Swapping side chains in a nanobody against a DUF2141 protein

The target is a DUF2141 domain-containing protein from Cytophagales.

Target sequence: MLILLSALSLFVSGEEPVKPPKKANLQIEIQNVRTMNGDVYIALFNVKNAFPEGKPMEGKKLEATDKSVQATFSVEPGDYAVAVYHDENGNGKMDKRMFGIPKEPYGFSNNFRPTMSAPKFSDCRFSVGDSGKLISIKLN

Starting nanobody, numbered sequentially rather than by an antibody scheme: QVQLQESGGGLVQPGGSLRLSCAASGTDVSKIDMGWYRQAPGKERELVASINKKGVSLYAESVEGRFTISRDNVKNTLYLQMNSLKPEDTAMYYCRDLNTRSWGQGTQVTVSS

A model of the two together, with the target as the first chain:
């Protein structure tokens, strides 16, 4: 009885070390950067984040140095949505027009273009698998 | 000064294959991030395949499973193997050094019967 419990303890203590969560590369190319001023902000959301206006899972700021810029995120495989805007004047904010449409140059994953209201996560959702993914987002 | 020269484009039938090459000078292809872009008539250039300095390759959904990006560090050359070509793959193809943002001159790929 005691020996079996000790064997079970040894069996449990022989578990493999905890490994980091598997990560995959998500590369995002931003197209149609029209001015070489200010910064391009990329906001990455998962299903738990309030897309697009809540706190993103991760964000990146890129200098607007070329008509096409790119960034890479290291993410677990899963579903994501992306919002992008070009802060041409460097004020650090995305202003909105009627129905939550951005005032500054903007883009969303799937190149979704909202008309009457802000996009929903489901409008912009894409999947990243174990081998990673490359997506392109064109600013308006 | 980085210089990139594409070659290997041409006319091919649907279902055919081509191998594009991008000879680099002024940089070491093994130490940079590089990509292949294409531009179809009336469209923006789009990144279709990339390879980072660690050798990780990524593909746009439109070409995944058909195109393979690779490099030969001895020849200092980037490649794009394009299989199962479709008419919608018709475009000018450019290689790009993603770190310096340098472009090549482009090579035309035309997929037509």
């Amino acid at each position: 009885m005691l020996i079996l419990l000790s064997a079970l303890s040894l069996f449990v203590s022989g578990e493999e070390p905890v490994k980091p969560p598997k990560k995959a590369n998500l590369q995002i190319e931003i197209q149609n950067v029209r001015t070489m001023n200010g910064d391009v902000y990329i906001a990455l959301f998962n299903v738990k984040n309030a897309f697009p206006e809540g706190k993103p899972m991760e964000g990146k700021k890129l200098e607007a140095t070329d008509k096409s810029v790119q960034a890479t995120f290291s993410v677990e495989p899963g579903d994501y949505a992306v919002a992008v805007y070009h802060d041409e004047n460097g004020n650090g904010k995305m202003d909105k027009r009627m129905f939550g449409i951005p005032k500054e140059p903007y883009g969303f994953s799937n190149n979704f273009r909202p008309t009457m209201s802000a996009p929903k996560f489901s409008d912009c959702r894409f999947s990243v698998g174990d081998s990673g993914k490359l997506i392109s987002i064109k600013l308006n | 000064q980085v210089q990139l020269q594409e070659s290997g484009g041409g006319l091919v039938q649907p279902g055919g294959s081509l191998r594009l090459s991008c000879a680099a000078s002024g940089t070491d292809v093994s130490k940079i991030d590089m990509g292949w872009y294409r531009q179809a008539p009336g469209k923006e250039r789009e990144l279709v395949a990339s390879i980072n300095k660690k050798g990780v390759s990524l593909y746009a959904e439109s070409v995944e499973g058909r195109f393979t990006i690779s490099r030969d560090n001895v020849k200092n050359t980037l490649y794009l193997q394009m299989n199962s070509l479709k008419p919608e793959d018709t475009a000018m193809y450019y290689c790009r050094d993603l770190n310096t943002r340098s472009w090549g001159q482009g090579t035309q790929v035309t997929v037509s019967s």

However believable they look, all structures and binding effects here are computed, not measured.

1. What does the swap I32H do in the binder's CDR1? It is predicted to improve binding and becomes the working design. The contacts don't explain why: neither isoleucine nor histidine steadily touches the target, and binder L98 even loses its packing against target Q70.

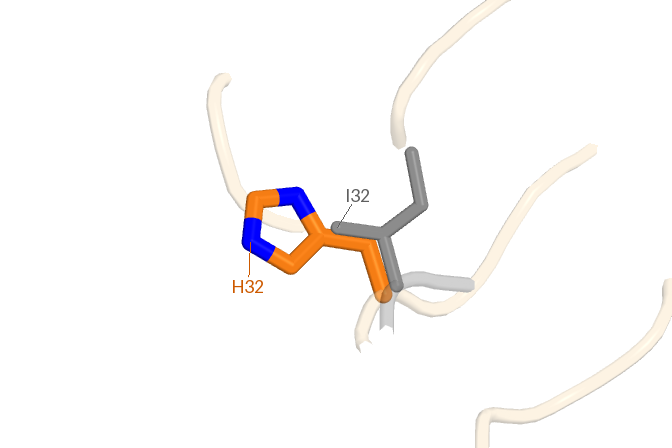
I32H, with the old side chain gray and the new one orange; target residues, blue in close-ups, are too distant to appear here. Only one of the repeated predictions is pictured each time, with dashes for its possible hydrogen bonds; some don't hold up in repeat predictions, and the text doesn't count them.

2. Does T100S, in CDR3, make a difference? The prediction hardly moves, so the working design keeps T100. Serine retains the hydroxyl and drops a methyl group, at a position where neither residue has a lasting contact with the target.

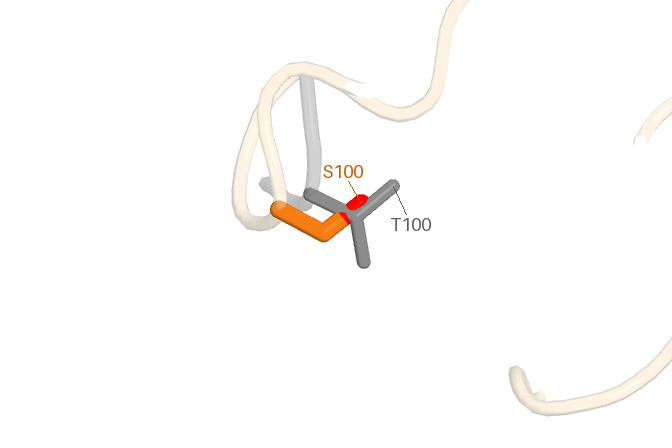
T100S, with no target residue near enough to draw.

3. What happens when N52S and L58Y in CDR2 join R96S in CDR3? The variant ranks far lower and cannot be placed reliably on the target. Binder N52 only grazes target N25, but L58 rests against target N25, G132 and L134, while R96 forms a salt bridge with target D66 and a hydrogen bond to the S68 backbone. Serine lacks arginine's charge and reach, and tyrosine may be too bulky for the leucine's place, so either could be responsible.

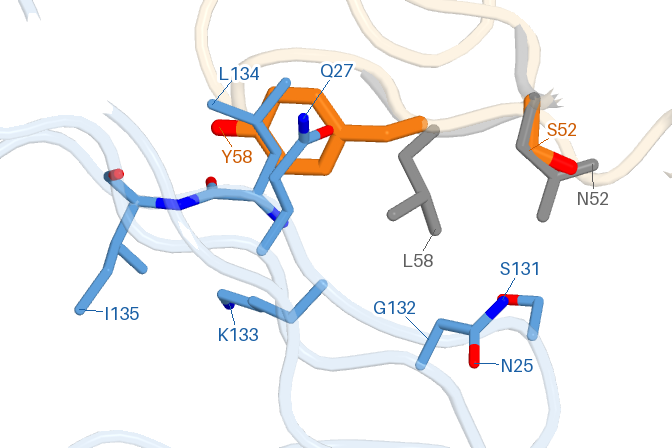
L58Y and N52S, laid onto the earlier pose near target N25, Q27, G132 and L134.

4. How do D28T and D33N in CDR1 fare with R101Q in CDR3? They come out far behind in the prediction. Neither CDR1 position holds the target before or after. Glutamine keeps arginine's hydrogen bond to target T65 but loses the packing there. Elsewhere, binder E44 slips off target N32, while binder R45 and L98 gain contacts with target Q31 and Q70. These mixed changes don't account for so large a drop.

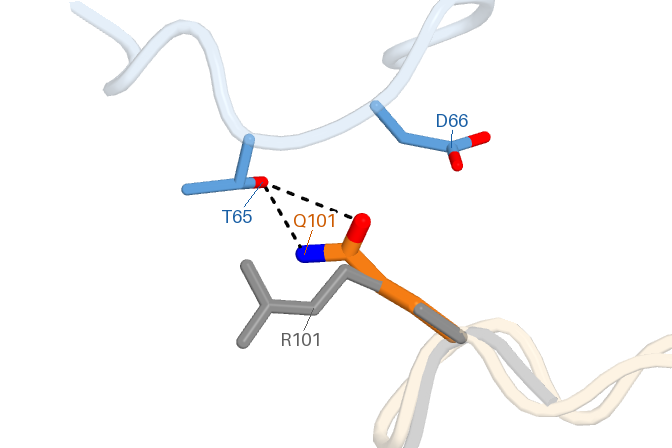
R101Q beside target T65 and D66.

5. What about S57P in CDR2, with L98M and R101N in CDR3? This step is expected to enhance affinity, and all three swaps enter the working design. Position 57 makes no steady contact either way. Flexible M98 settles against target Q70, which leucine only brushed, and the shorter N101 hydrogen-bonds to the backbone of target T65 while leaning on D66. Binder Y37 and R96 also gain hydrogen bonds to target Q70. A closer fit around that glutamine may help, though no single swap can be credited.

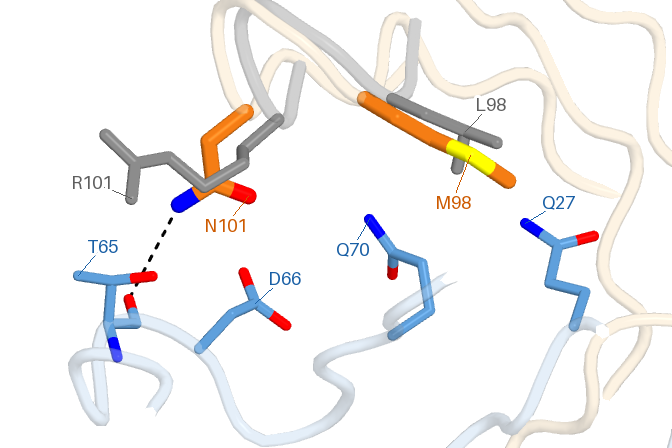
R101N and L98M with target Q27, T65, D66 and Q70.

6. How does N101Y change things? It is predicted to impair binding severely, leaving no dependable pose. Asparagine sits close to the backbone of target T65 and against D66, where a large aromatic ring probably has too little room.

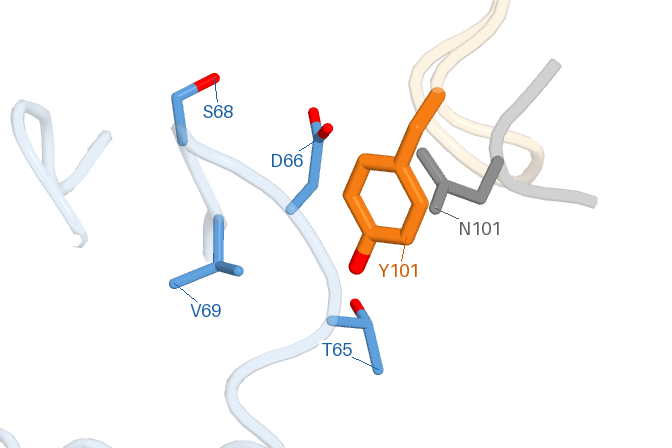
N101Y near target T65, D66, S68 and V69.

7. What comes of N52L in CDR2? It ranks higher and is carried forward. Where asparagine only skims target N25, leucine lies snugly against it. Even a polar residue offers a surface for packing, and this added contact appears to outweigh the loss of a salt bridge between binder E44 and target K138.

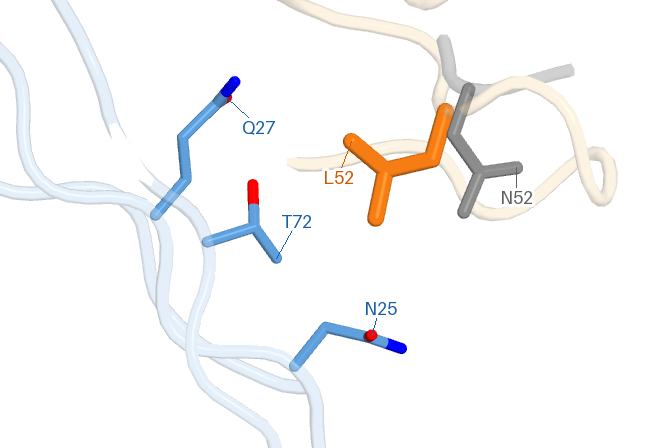
N52L facing target N25, Q27 and T72.

8. Where do S50G, K54E and V56A, all in CDR2, leave the design? They are expected to reduce affinity sharply, and no convincing complex emerges. In the working design, S50 hydrogen-bonds to target Q27 and K54 to target N25, which V56 touches lightly. Glycine removes the hydroxyl and glutamate replaces a donor with an acceptor, so lost hydrogen bonds are a plausible cause.

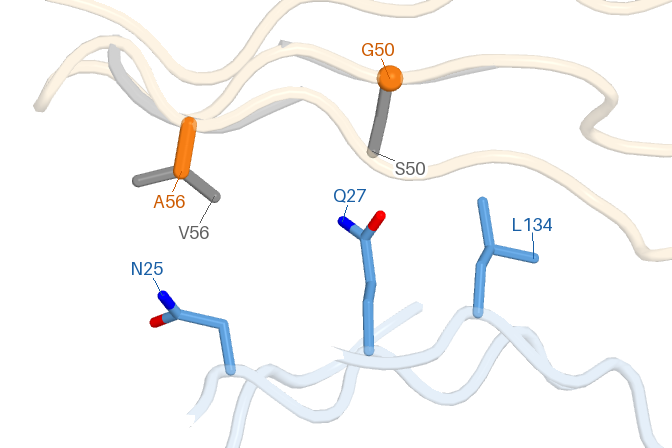
S50G and V56A, laid onto the earlier pose beside target N25, Q27 and L134.

9. Does V56I alone shift the prediction? It comes out about level, and valine stays. Isoleucine adds a carbon but has the same glancing contact with target N25, so the extra bulk seems to go unused.

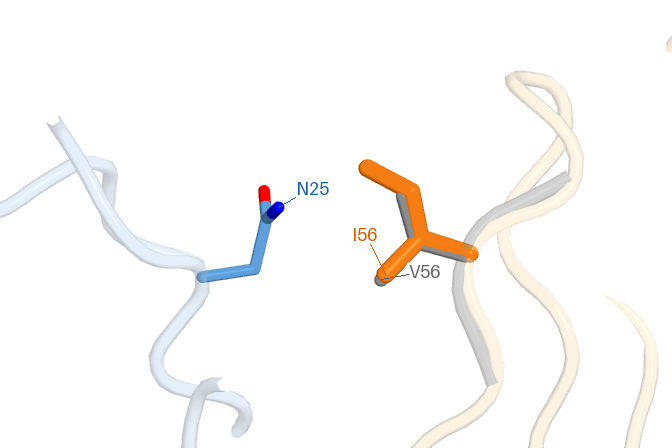
V56I next to target N25.

10. What is the effect of L52G? The design ranks far lower. Without a side chain, position 52 no longer rests on target N25 or holds any other target residue. This supports a role for leucine's packing, although glycine may also loosen the loop.

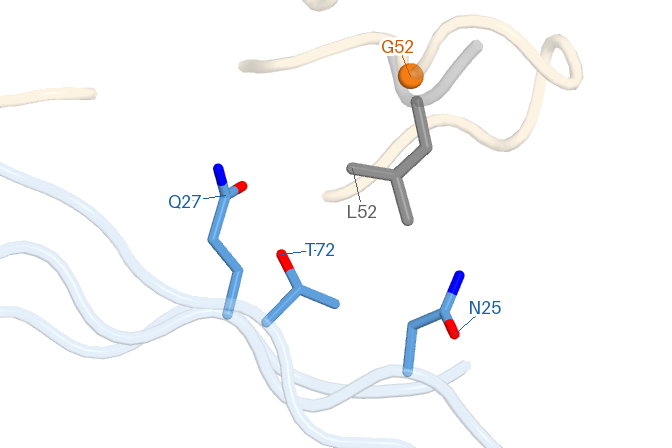
L52G with target N25, Q27 and T72.

11. How does the binder respond to P57D, R96D and N101S? It falls far behind in the prediction, with no trustworthy pose. P57 merely brushes target S131, and N101 leans on target D66. R96 does much more, lying against target D66 in a salt bridge and hydrogen-bonding to target Q70 and the S68 backbone. An aspartate there would face D66 with a like charge, making R96D the likeliest cause, though it isn't tested alone.

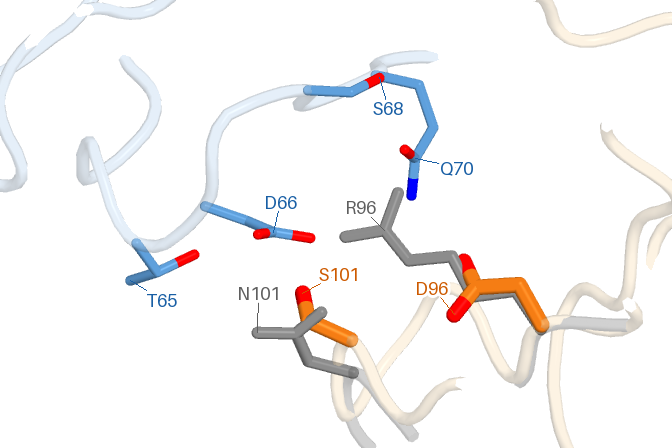
R96D and N101S near target T65, D66, S68 and Q70.

12. And P57H by itself? Predicted binding is essentially unchanged, so proline remains. Both residues only graze target S131. Neighbouring binder residues V56 and L58 gain packing against target N25 and K133, respectively, without evident benefit.

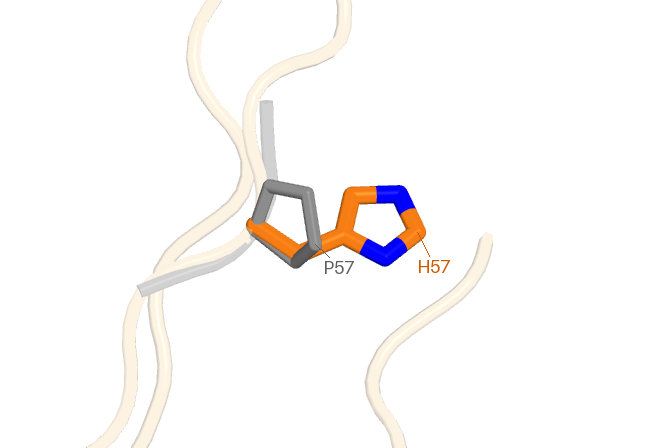
P57H, with no target residue close enough to show.

13. Does Y59K, further along CDR2, matter? It ranks about the same, and the working design keeps tyrosine. An aromatic ring and a charged chain both make only slight contact with target L134, which suggests that the interface asks little of this side chain.

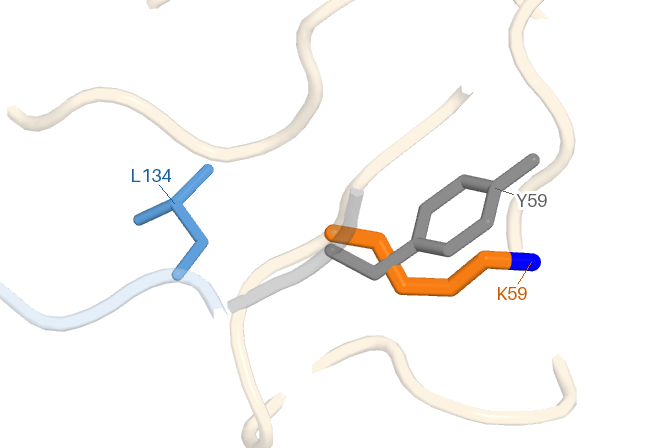
Y59K beside target L134.

14. What does L58H do next door? It is expected to reduce affinity greatly, and the binder's placement becomes uncertain. Leucine nestles among target N25, G132 and L134. Histidine is flatter and more polar, probably a poor partner for the hydrophobic L134.

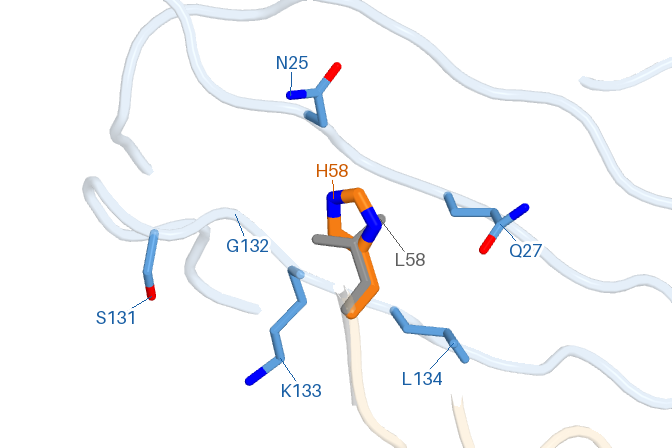
L58H, laid onto the earlier pose among target N25, G132, K133 and L134.

15. How do V56Q, L58F and Y59W work together in CDR2? They are predicted to impair binding badly. Q56 moves into closer contact with target N25, while W59 still only skims target L134. F58 keeps target N25 and L134 and reaches L26, Q27 and K133, but leaves G132, and binder L52 loses its hold on target N25. The larger residues touch more of the target, yet may disturb the loop's fit.

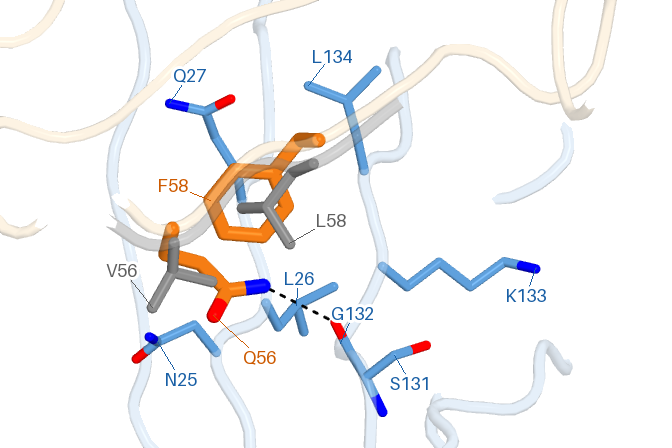
L58F and V56Q with target N25 to Q27 and S131 to L134.

16. What follows from K54T, V56L and R96L? The variant ranks lower, and its pose shifts. T54 loses lysine's hydrogen bond to target N25, while L56 gains a backbone hydrogen bond there and meets target K23 and A24. L96 gives up arginine's whole network for a faint touch on target Q70. Binder D33 and Y37 find hydrogen bonds to target T72 and Q27, but binder E44 leaves target N32 and K138, and binder L47 loses its backbone bond to target E29. The gains apparently fail to cover the losses.

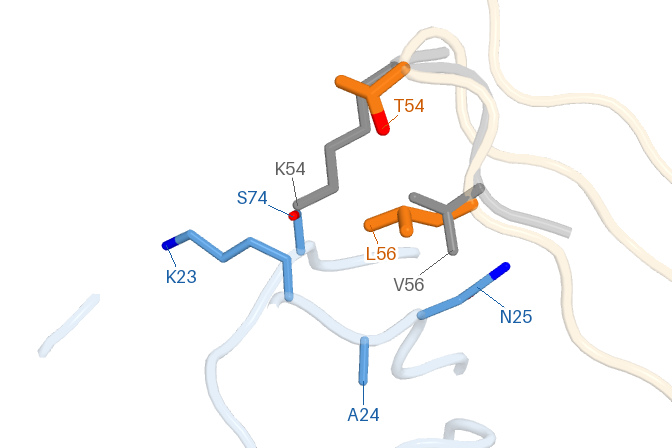
V56L and K54T near target K23, A24, N25 and S74, with the old binder laid onto the new pose.

17. How does L52H compare with the working design? It comes out far behind in the prediction. Like glycine, histidine makes no steady contact where leucine presses on target N25. Bulk alone therefore seems insufficient, and leucine's shape or nonpolar character probably matters.

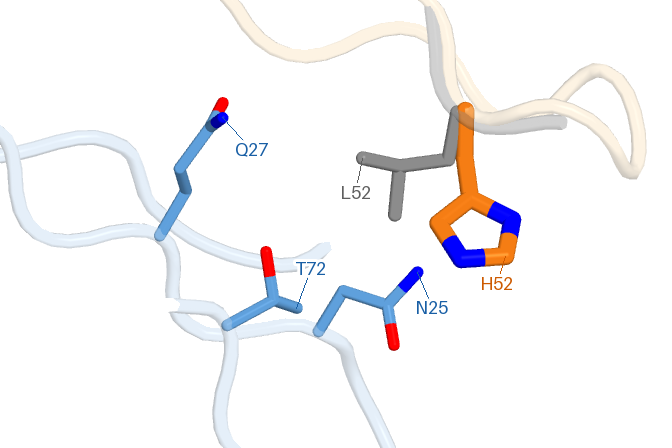
L52H opposite target N25, Q27 and T72.

The best design is the one from step 7, carrying I32H, N52L, S57P, L98M and R101N. It ranks far higher than the start, and its interface is predicted with confidence.

Final sequence: QVQLQESGGGLVQPGGSLRLSCAASGTDVSKHDMGWYRQAPGKERELVASILKKGVPLYAESVEGRFTISRDNVKNTLYLQMNSLKPEDTAMYYCRDMNTNSWGQGTQVTVSS

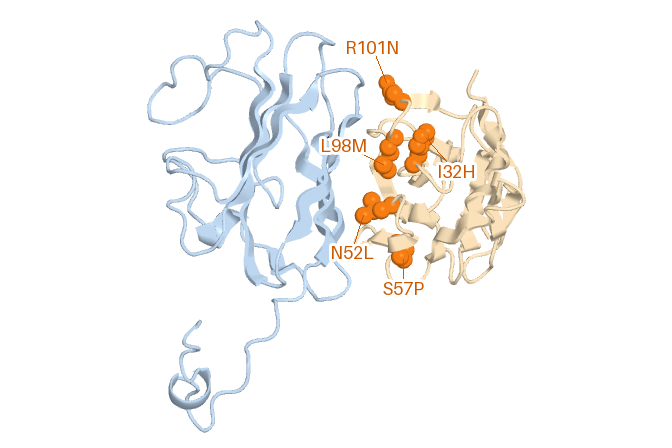
The final complex, with the target pale blue, the binder pale orange and the side chains that differ from the start as orange spheres.

Against this largely polar face of strands and loops, the predictions favor leucines at binder positions 52 and 58, the first against target N25 and the second among N25, G132 and L134. Beside them, they favor keeping the hydrogen-bonding S50 and K54 for target Q27 and N25, though these are changed only in combinations.

In CDR3 they favor a long, positive R96 for target D66, S68 and Q70, with a flexible M98 on target Q70 and a compact N101 on target D66. The framework contributes too, untested by swaps: binder Y37 meets target Q70, E44 meets N32 and K138, L47 meets E29 and L134, and W103 meets D66.

Binder positions 56, 57, 59 and 100 tolerate the single swaps tried. The predictions argue against glycine or histidine at 52, rings at 58, tyrosine at 101 and combinations that remove R96.